Target, a site-specific DNA-methyltransferase (adenine-specific): MYIKSPLNYTGGKYKILKPVLGAFPRQIGSFVDLFAGGFNVGINVEADRIFCNDQITYLIGMYDMFRKTDTEVLLTRIRSLIGSYQLTQQNKEGYYALRRHYNESRDLTELFVLTCYAFNHQIRFNNSHEFNSPFGKNRSSFNGTIEKNLTAFCRALKEKNISFYTTDFREMNLDFLGENDLIYCDPPYLISTGSYNDGNRGFKDWHEEEEEALLTLLDRLNDQGTRFALSNVLYHKGLSNDLLIDWSKKYHITCIDKSYANCNYHFKDRDAVTVEVLITNYVPEGMEE

Starting design, a 90-residue minibinder: SEYKKLKKKQEKANKKNKKFLKKFKKKLKKGKITLKSVEKFLKALNNYLDILDVYMEYLLDNGIKEDVDESVLIMFFDILNDPEVKKYEH

The predicted pose of the binder on its target:
């Protein structure tokens, strides 16, 4: 049903796509995926134009390469690399040889092939920005499932009207957005990303300053008449994002995590609760009030 | 030798982290993990991967064909993929 990203990237929304997309307006002129990540949300949106932004250059570069390259040519390149390095689920020597070569070449097809053979298909970089995912012995390969996901993803990238950006969200020009548009924000979650982001994933640190800047941006877009949808977590294992909770009182909140019976909190044991939400400046269509 | 030094470091890392991960997994099943405990887990994972990387690069450079114990690596990623832990990763 939904197009799945061929990448196993942190923060992916594939498992909750239905409630997230179900809360979007039915008709969207321009759609902005401001923190695209694996691009599971943006690739599945029906809109006249899609703006795919993430400051992680290898993600955007990979999507641009997927769109620009004929899919059969891309598959041939992938199979050629697999042959040249004799990649199998058992050949650790081949995997680590390709990994070493990628860390010099930075070729994005090589990176994609590495993710296919990496343990858990995991994309990881060290503090020196070298790809360091270990080999996925007896587990990982460029299999038929990945090939199908990649093929469908590449088709969608070519069929939809997508523009790519590698911009800090504070620097993106959003003045063109009007009343028929939608901006979707899936930033790092302040209470989930504490010290974890310190160089390990290519993300910048996300602190209160960044959160305040995003909320200020969304207020400005609201004044501009542009619809927004913000994914975030209000409560997580005894922590609360008080800034976000207070800010969100002026907007509509949809509970996305069906693990909890009631998003509206009479929480007796806040240590046990995680509340993932979608905050919108519009009332989602088809929602029961 | 360099090989013996790196192998011993890798084996020590396996032993240390196996014990740590068993304790973490018990807390996870009881719903008692916290942001602080997940941060400690992720730091341990990153350090373990650094040690493994040095060892595997040495084996590659020297043409040493050795079956490396992957049990600790498997434990790390099984825990990393747990929905409760993934909630902390966004």

The target's site consists largely of loops, with exposed rings (Phe119, Pro134, Tyr196) among basic residues (Arg124, Lys137, Arg139). A helical stretch adds Lys92, Tyr96, Arg99 and Arg100, and a strand adds His236. The binder faces this surface with its second, third and fourth helices and its tail. All structures here are computed, and each effect on binding is estimated from them rather than measured. Each mutant is compared with the baseline, the best design so far.

What does E70W/H90N do to the starting design? Binder Glu70, in helix 3, rests against target Lys137. The binder's terminal His90 touches target Gly11 and hydrogen-bonds to Lys13, Asp186 and, backbone to backbone, Tyr189.

Prediction: The calculation strongly disfavors this mutant and finds no reliable placement for it. Lost histidine bonds or the bulk of tryptophan could be responsible.

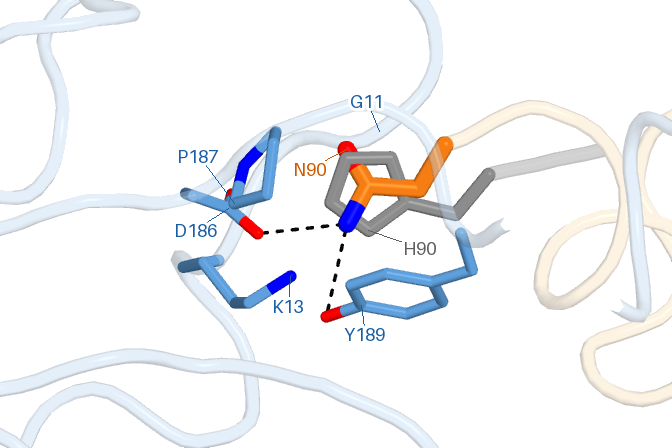
H90N beside target Gly11, Lys13, Asp186 and Tyr189, with the old side chain gray, the new one orange and target residues blue. Only one of the repeated predictions is pictured each time, with dashes for its possible hydrogen bonds; the description keeps to bonds found in a majority of the models.

How does K87H fare? Binder Lys87, in helix 4, lies against target His236 and Thr274.

Prediction: It is favored and becomes the baseline. His87 hydrogen-bonds to target Ser192 and His236 and touches Val233, while binder Tyr88 also reaches Ser192. A shorter side chain with a hydrogen-bonding group seems to suit this spot better than flexible lysine.

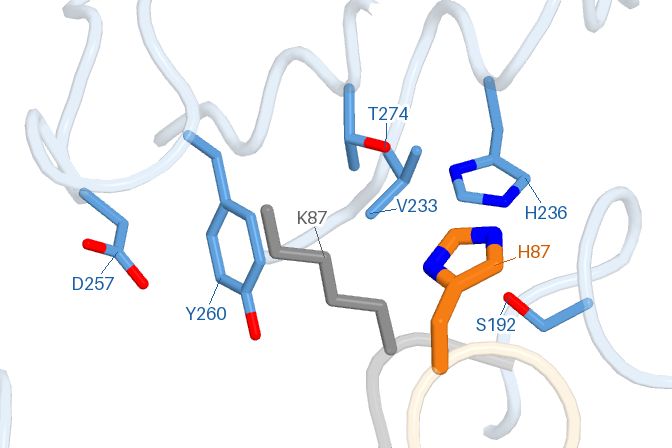
K87H among target Ser192, Val233, His236 and Thr274.

What about I33D? Binder Ile33 sits in a loop and only grazes target Lys237.

Prediction: The edit is strongly disfavored, leaving the binder's position uncertain. So faint a contact does not explain this; perhaps isoleucine supports the binder's own fold.

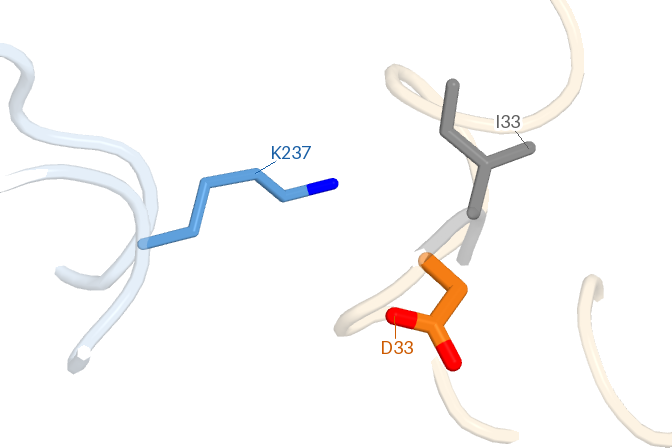
I33D, laid onto the baseline's pose, near target Lys237.

What follows from E84T? Binder Glu84, in helix 4, forms a salt bridge with target Lys237.

Prediction: The calculation disfavors it. Thr84 still touches the lysine but cannot pair with its charge. Binder His87 loses hydrogen bonds to target Ser192 and His236, and binder Tyr88 loses one to His236, suggesting that the bridge steadies this helix.

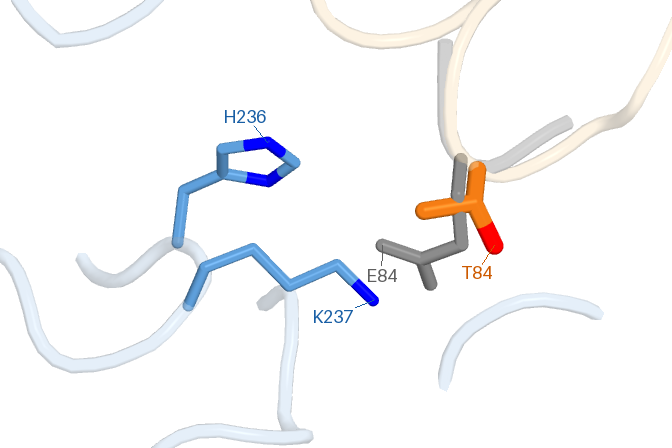
E84T with target His236 and Lys237.

Where does E39K/I74D lead? Binder Glu39, in helix 2, contacts target Tyr196, and binder Ile74, in helix 3, meets target Phe119.

Prediction: This pair is heavily disfavored, and no convincing complex emerges. Putting a carboxylate against a phenyl ring is a plausible cost, although the charge reversal at position 39 may contribute.

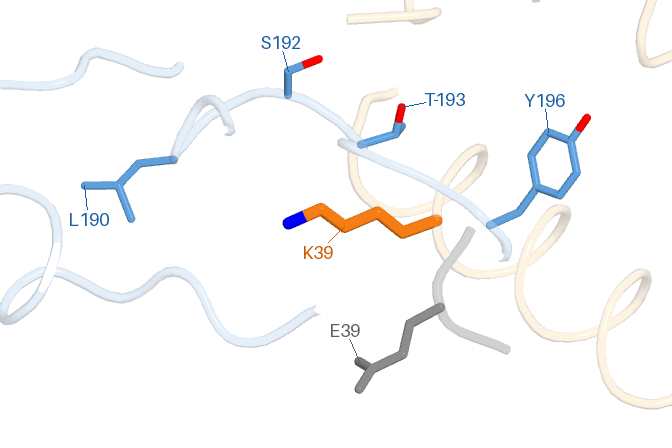
E39K near target Ser192, Thr193 and Tyr196.

And E39Q/E57M? Both edits fall in binder helix 2, where Glu39 contacts target Tyr196 and Glu57 forms salt bridges with target Arg99 and Arg100.

Prediction: The calculation strongly favors the mutant, and both edits join K87H in the baseline. Met57 lies against target Tyr96, while Gln39 just brushes target Thr193. Binder Leu35 gains contact with target Ser192, Thr193 and Leu239, though binder Met56, Phe77 and His87 give up some contacts. Nonpolar packing on the tyrosine may outweigh the lost bridges, but neither edit can be credited alone.

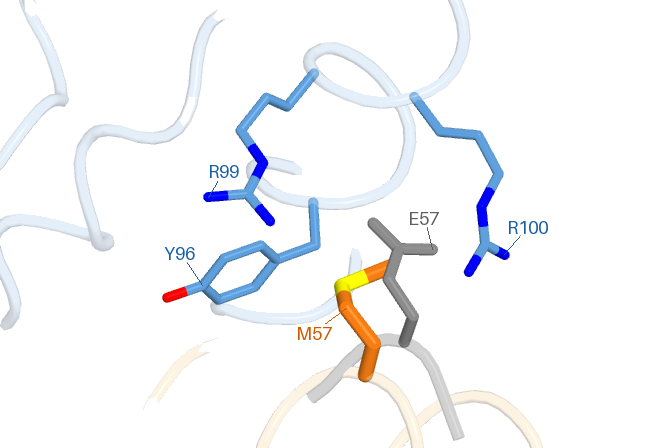
E57M with target Tyr96, Arg99 and Arg100.

What happens with M56I/D61K? Late in binder helix 2, Met56 touches target Tyr96 and Asp61 pairs with target Arg100.

Prediction: The calculation is about indifferent, so the baseline stands. Ile56 keeps the tyrosine contact, and Lys61 finds no lasting partner. The bridge to Arg100 appears dispensable, unless isoleucine offsets its loss.

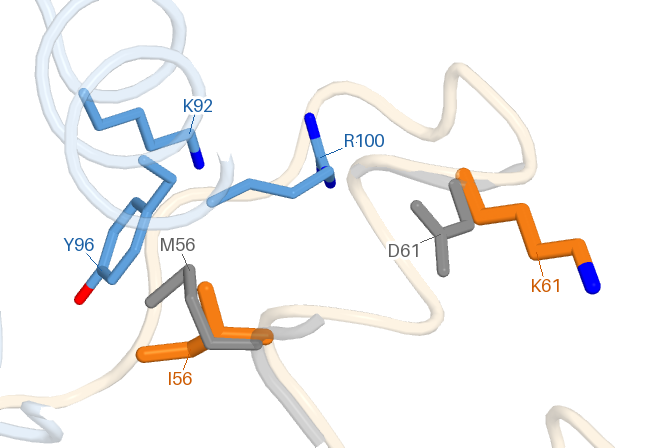
M56I/D61K beside target Lys92, Tyr96 and Arg100.

How does D53L compare? Binder Asp53, in helix 2, makes a salt bridge with target Arg99.

Prediction: Leucine is disfavored. It lies against target Tyr96 and Arg99, and contacts rearrange elsewhere, with binder Leu42 leaving target Thr193 and binder Phe77 trading target Gln122 for Pro134. At this position, packing apparently cannot replace the charge pair.

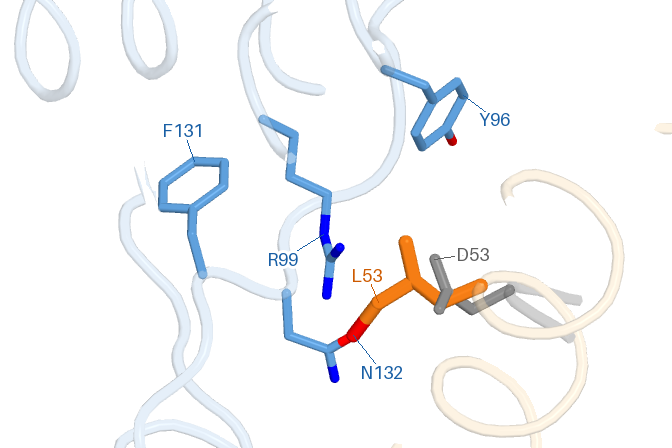
D53L among target Tyr96, Arg99, Phe131 and Asn132.

What should we expect of E70Q/F77D? In binder helix 3, Glu70 touches target Lys137, and Phe77 sits against target Phe119, Asn120 and Gln122.

Prediction: The mutant is neither clearly favored nor disfavored, and is not carried forward. Gln70 only skims the lysine, while Asp77 still touches Phe119 and forms a salt bridge with target Arg139. The binder shifts, bringing its Leu45 onto target Phe119 and taking its Ile74 off. The new contacts may compensate for the missing ring.

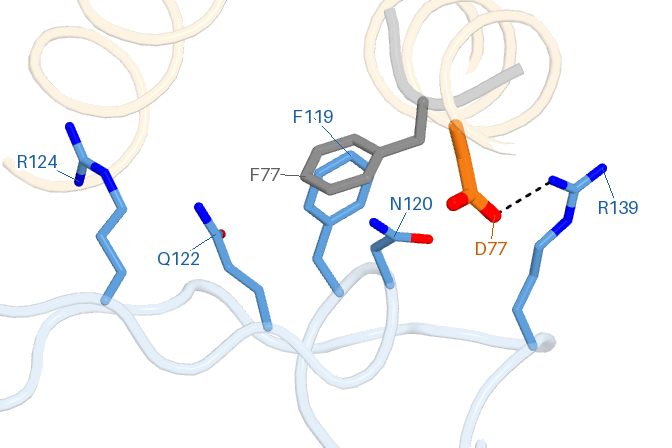
F77D with target Phe119, Asn120, Gln122 and Arg139.

What does I74L do? Binder Ile74 rests on target Phe119.

Prediction: The calculation disfavors the swap. Leu74 keeps that contact and adds target Arg139, so the contacts offer no clear explanation. Isoleucine's branching may simply fit better.

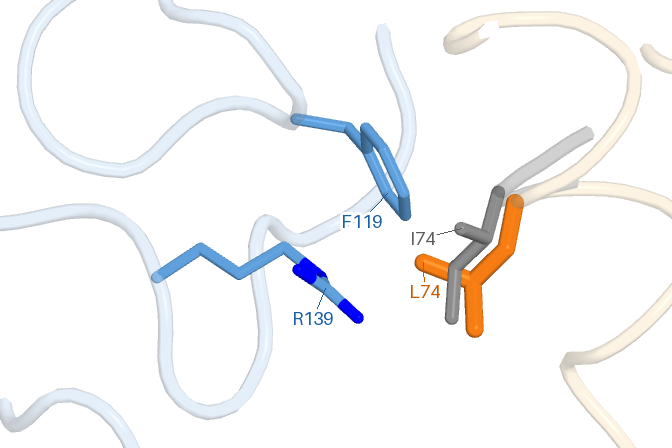
I74L beside target Phe119 and Arg139.

How about D61E/E70T? Binder Asp61 bridges to target Arg100, and binder Glu70 lies along target Lys137.

Prediction: The pair is disfavored. Neither new side chain holds a consistent contact with the target. Since M56I/D61K loses the same bridge with little effect, position 70 may matter more, though E70Q/F77D tolerates a weakened contact there.

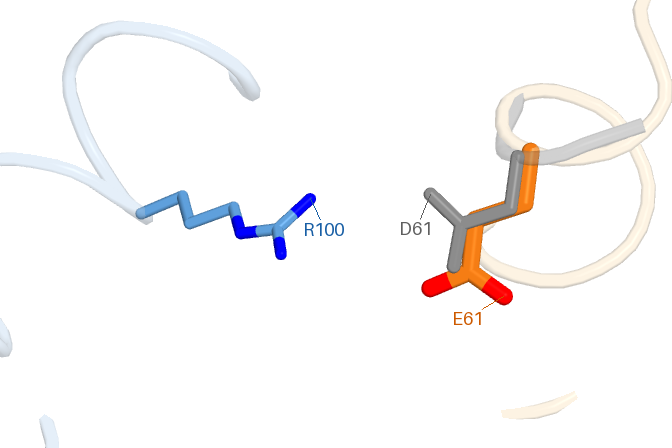
D61E with target Arg100.

What comes of N46V/D53I? In binder helix 2, Asn46 hydrogen-bonds to target Arg124, and Asp53 pairs with target Arg99.

Prediction: Strongly disfavored by the calculation, this mutant has no dependable bound arrangement. Both arginines are offered hydrocarbon in place of a polar partner, a likely cost that agrees with D53L.

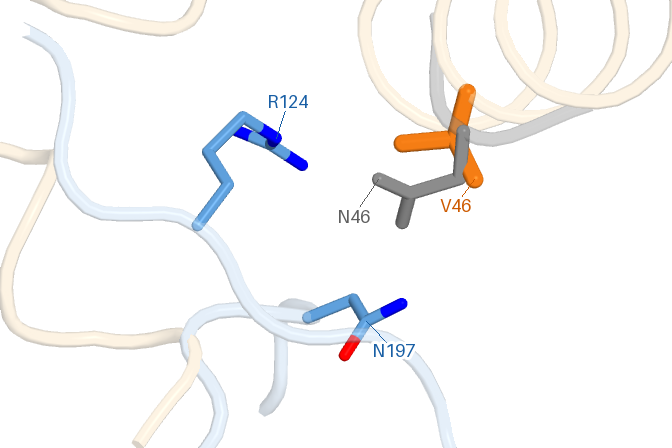
N46V, laid onto the baseline's pose, near target Arg124 and Asn197.

What is the effect of L45F/L49R? In the same binder helix, Leu45 lightly touches target Arg124, while Leu49 nestles against target Arg124 and Pro134.

Prediction: The calculation disfavors it by a wide margin and cannot place the binder with confidence. Arginine at 49 would probably repel the target's arginine, and the larger ring at 45 might crowd the interface.

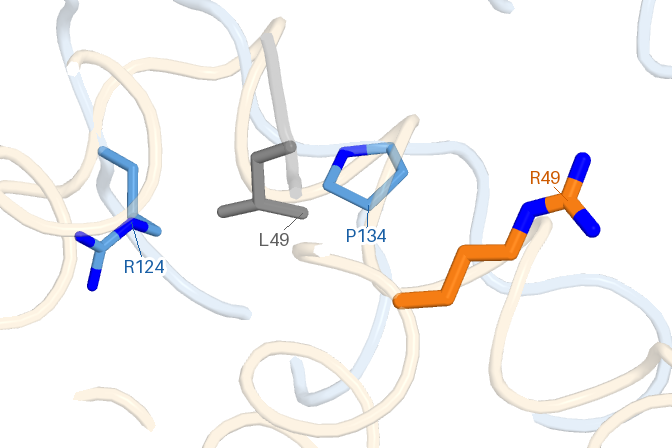
L49R, laid onto the baseline's pose, beside target Arg124 and Pro134.

How does M56E/H87S turn out? Binder Met56 contacts target Tyr96. Binder His87 touches target Val233 and Thr274 and hydrogen-bonds to target His236.

Prediction: This mutant is favored and takes over as the baseline. Glu56 forms a salt bridge with target Lys92, and Ser87 bonds to His236 through both side chain and backbone. Binder Tyr88 loses its hydrogen bond to His236 but gains contact with target Lys237. The benefit could come from the added charge pair, the compact serine or both.

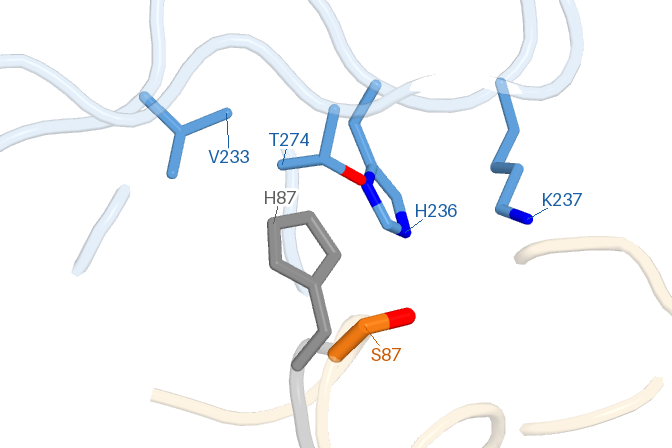
H87S among target Val233, His236, Lys237 and Thr274.

What do we get from E70R/I74L? In this baseline, binder Glu70 touches target Lys137, and binder Ile74 meets target Phe119 and Arg139.

Prediction: The combination is disfavored. Arg70 hydrogen-bonds to the backbone of target Phe135, and Leu74 retains only Phe119. Binder Glu56 and Asp67 lose their bridges to target Lys92 and Lys137, respectively. Positive charge near Lys137 may be unwelcome, but I74L is already disfavored alone.

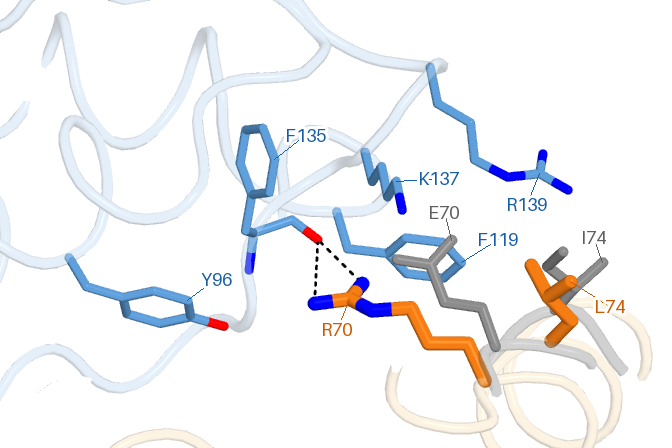
E70R/I74L with target Phe119, Phe135, Lys137 and Arg139.

Where does L49E/D53S stand? Binder Leu49 lies against target Arg124, Pro134 and Tyr196, and binder Asp53 bridges to target Arg99.

Prediction: The calculation strongly disfavors it and yields no trustworthy complex. The likely costs are a charge pressed against nonpolar rings and a lost salt bridge, in unknown proportions.

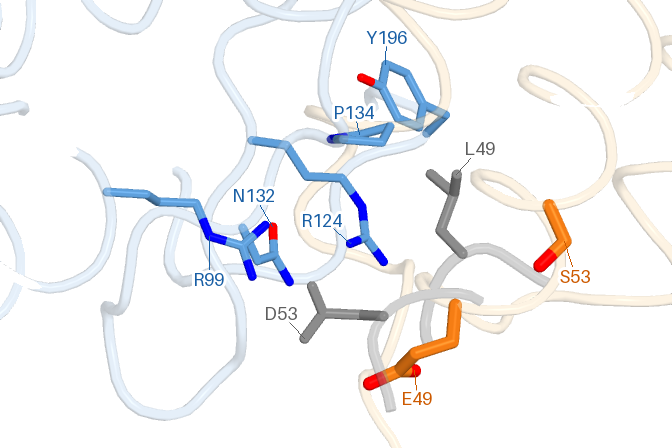
L49E/D53S, laid onto the baseline's pose, near target Arg99, Arg124, Pro134 and Tyr196.

The best design overall carries E39Q/M56E/E57M/K87S relative to the start, and the calculation strongly favors it over that design: SEYKKLKKKQEKANKKNKKFLKKFKKKLKKGKITLKSVQKFLKALNNYLDILDVYEMYLLDNGIKEDVDESVLIMFFDILNDPEVKSYEH

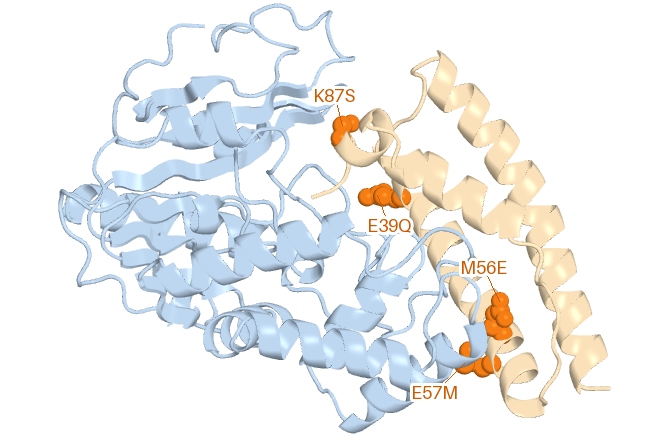
The whole final complex, with the target pale blue, the binder pale orange and side chains that differ from the start as orange spheres.

What, then, does this target want from a binder? The predictions favor nonpolar side chains on the target's exposed rings: binder Leu49 on Pro134 and Tyr196, binder Met57 and Leu60 on Tyr96, and binder Leu73 and Ile74 on Phe119. Around these they favor acids facing the target's bases, with binder Asp53 at Arg99 and binder Glu84 at Lys237 best supported, and binder Glu56 at Lys92 supported as part of a pair of edits. Acid is not preferred everywhere, since the largest gain removes it from binder positions 39 and 57 together. At binder position 87, they favor a compact hydrogen-bonding residue, histidine or serine, facing target His236.

The predictions also lean toward keeping binder Asn46 and His90 for their hydrogen bonds, though each changes only alongside another edit, while binder positions 61 and 77 appear more tolerant. They weigh against hydrocarbon at binder position 53, threonine at 84, leucine at 74 and aspartate at 33, and, on the evidence of paired edits, against charge at 49 or 74.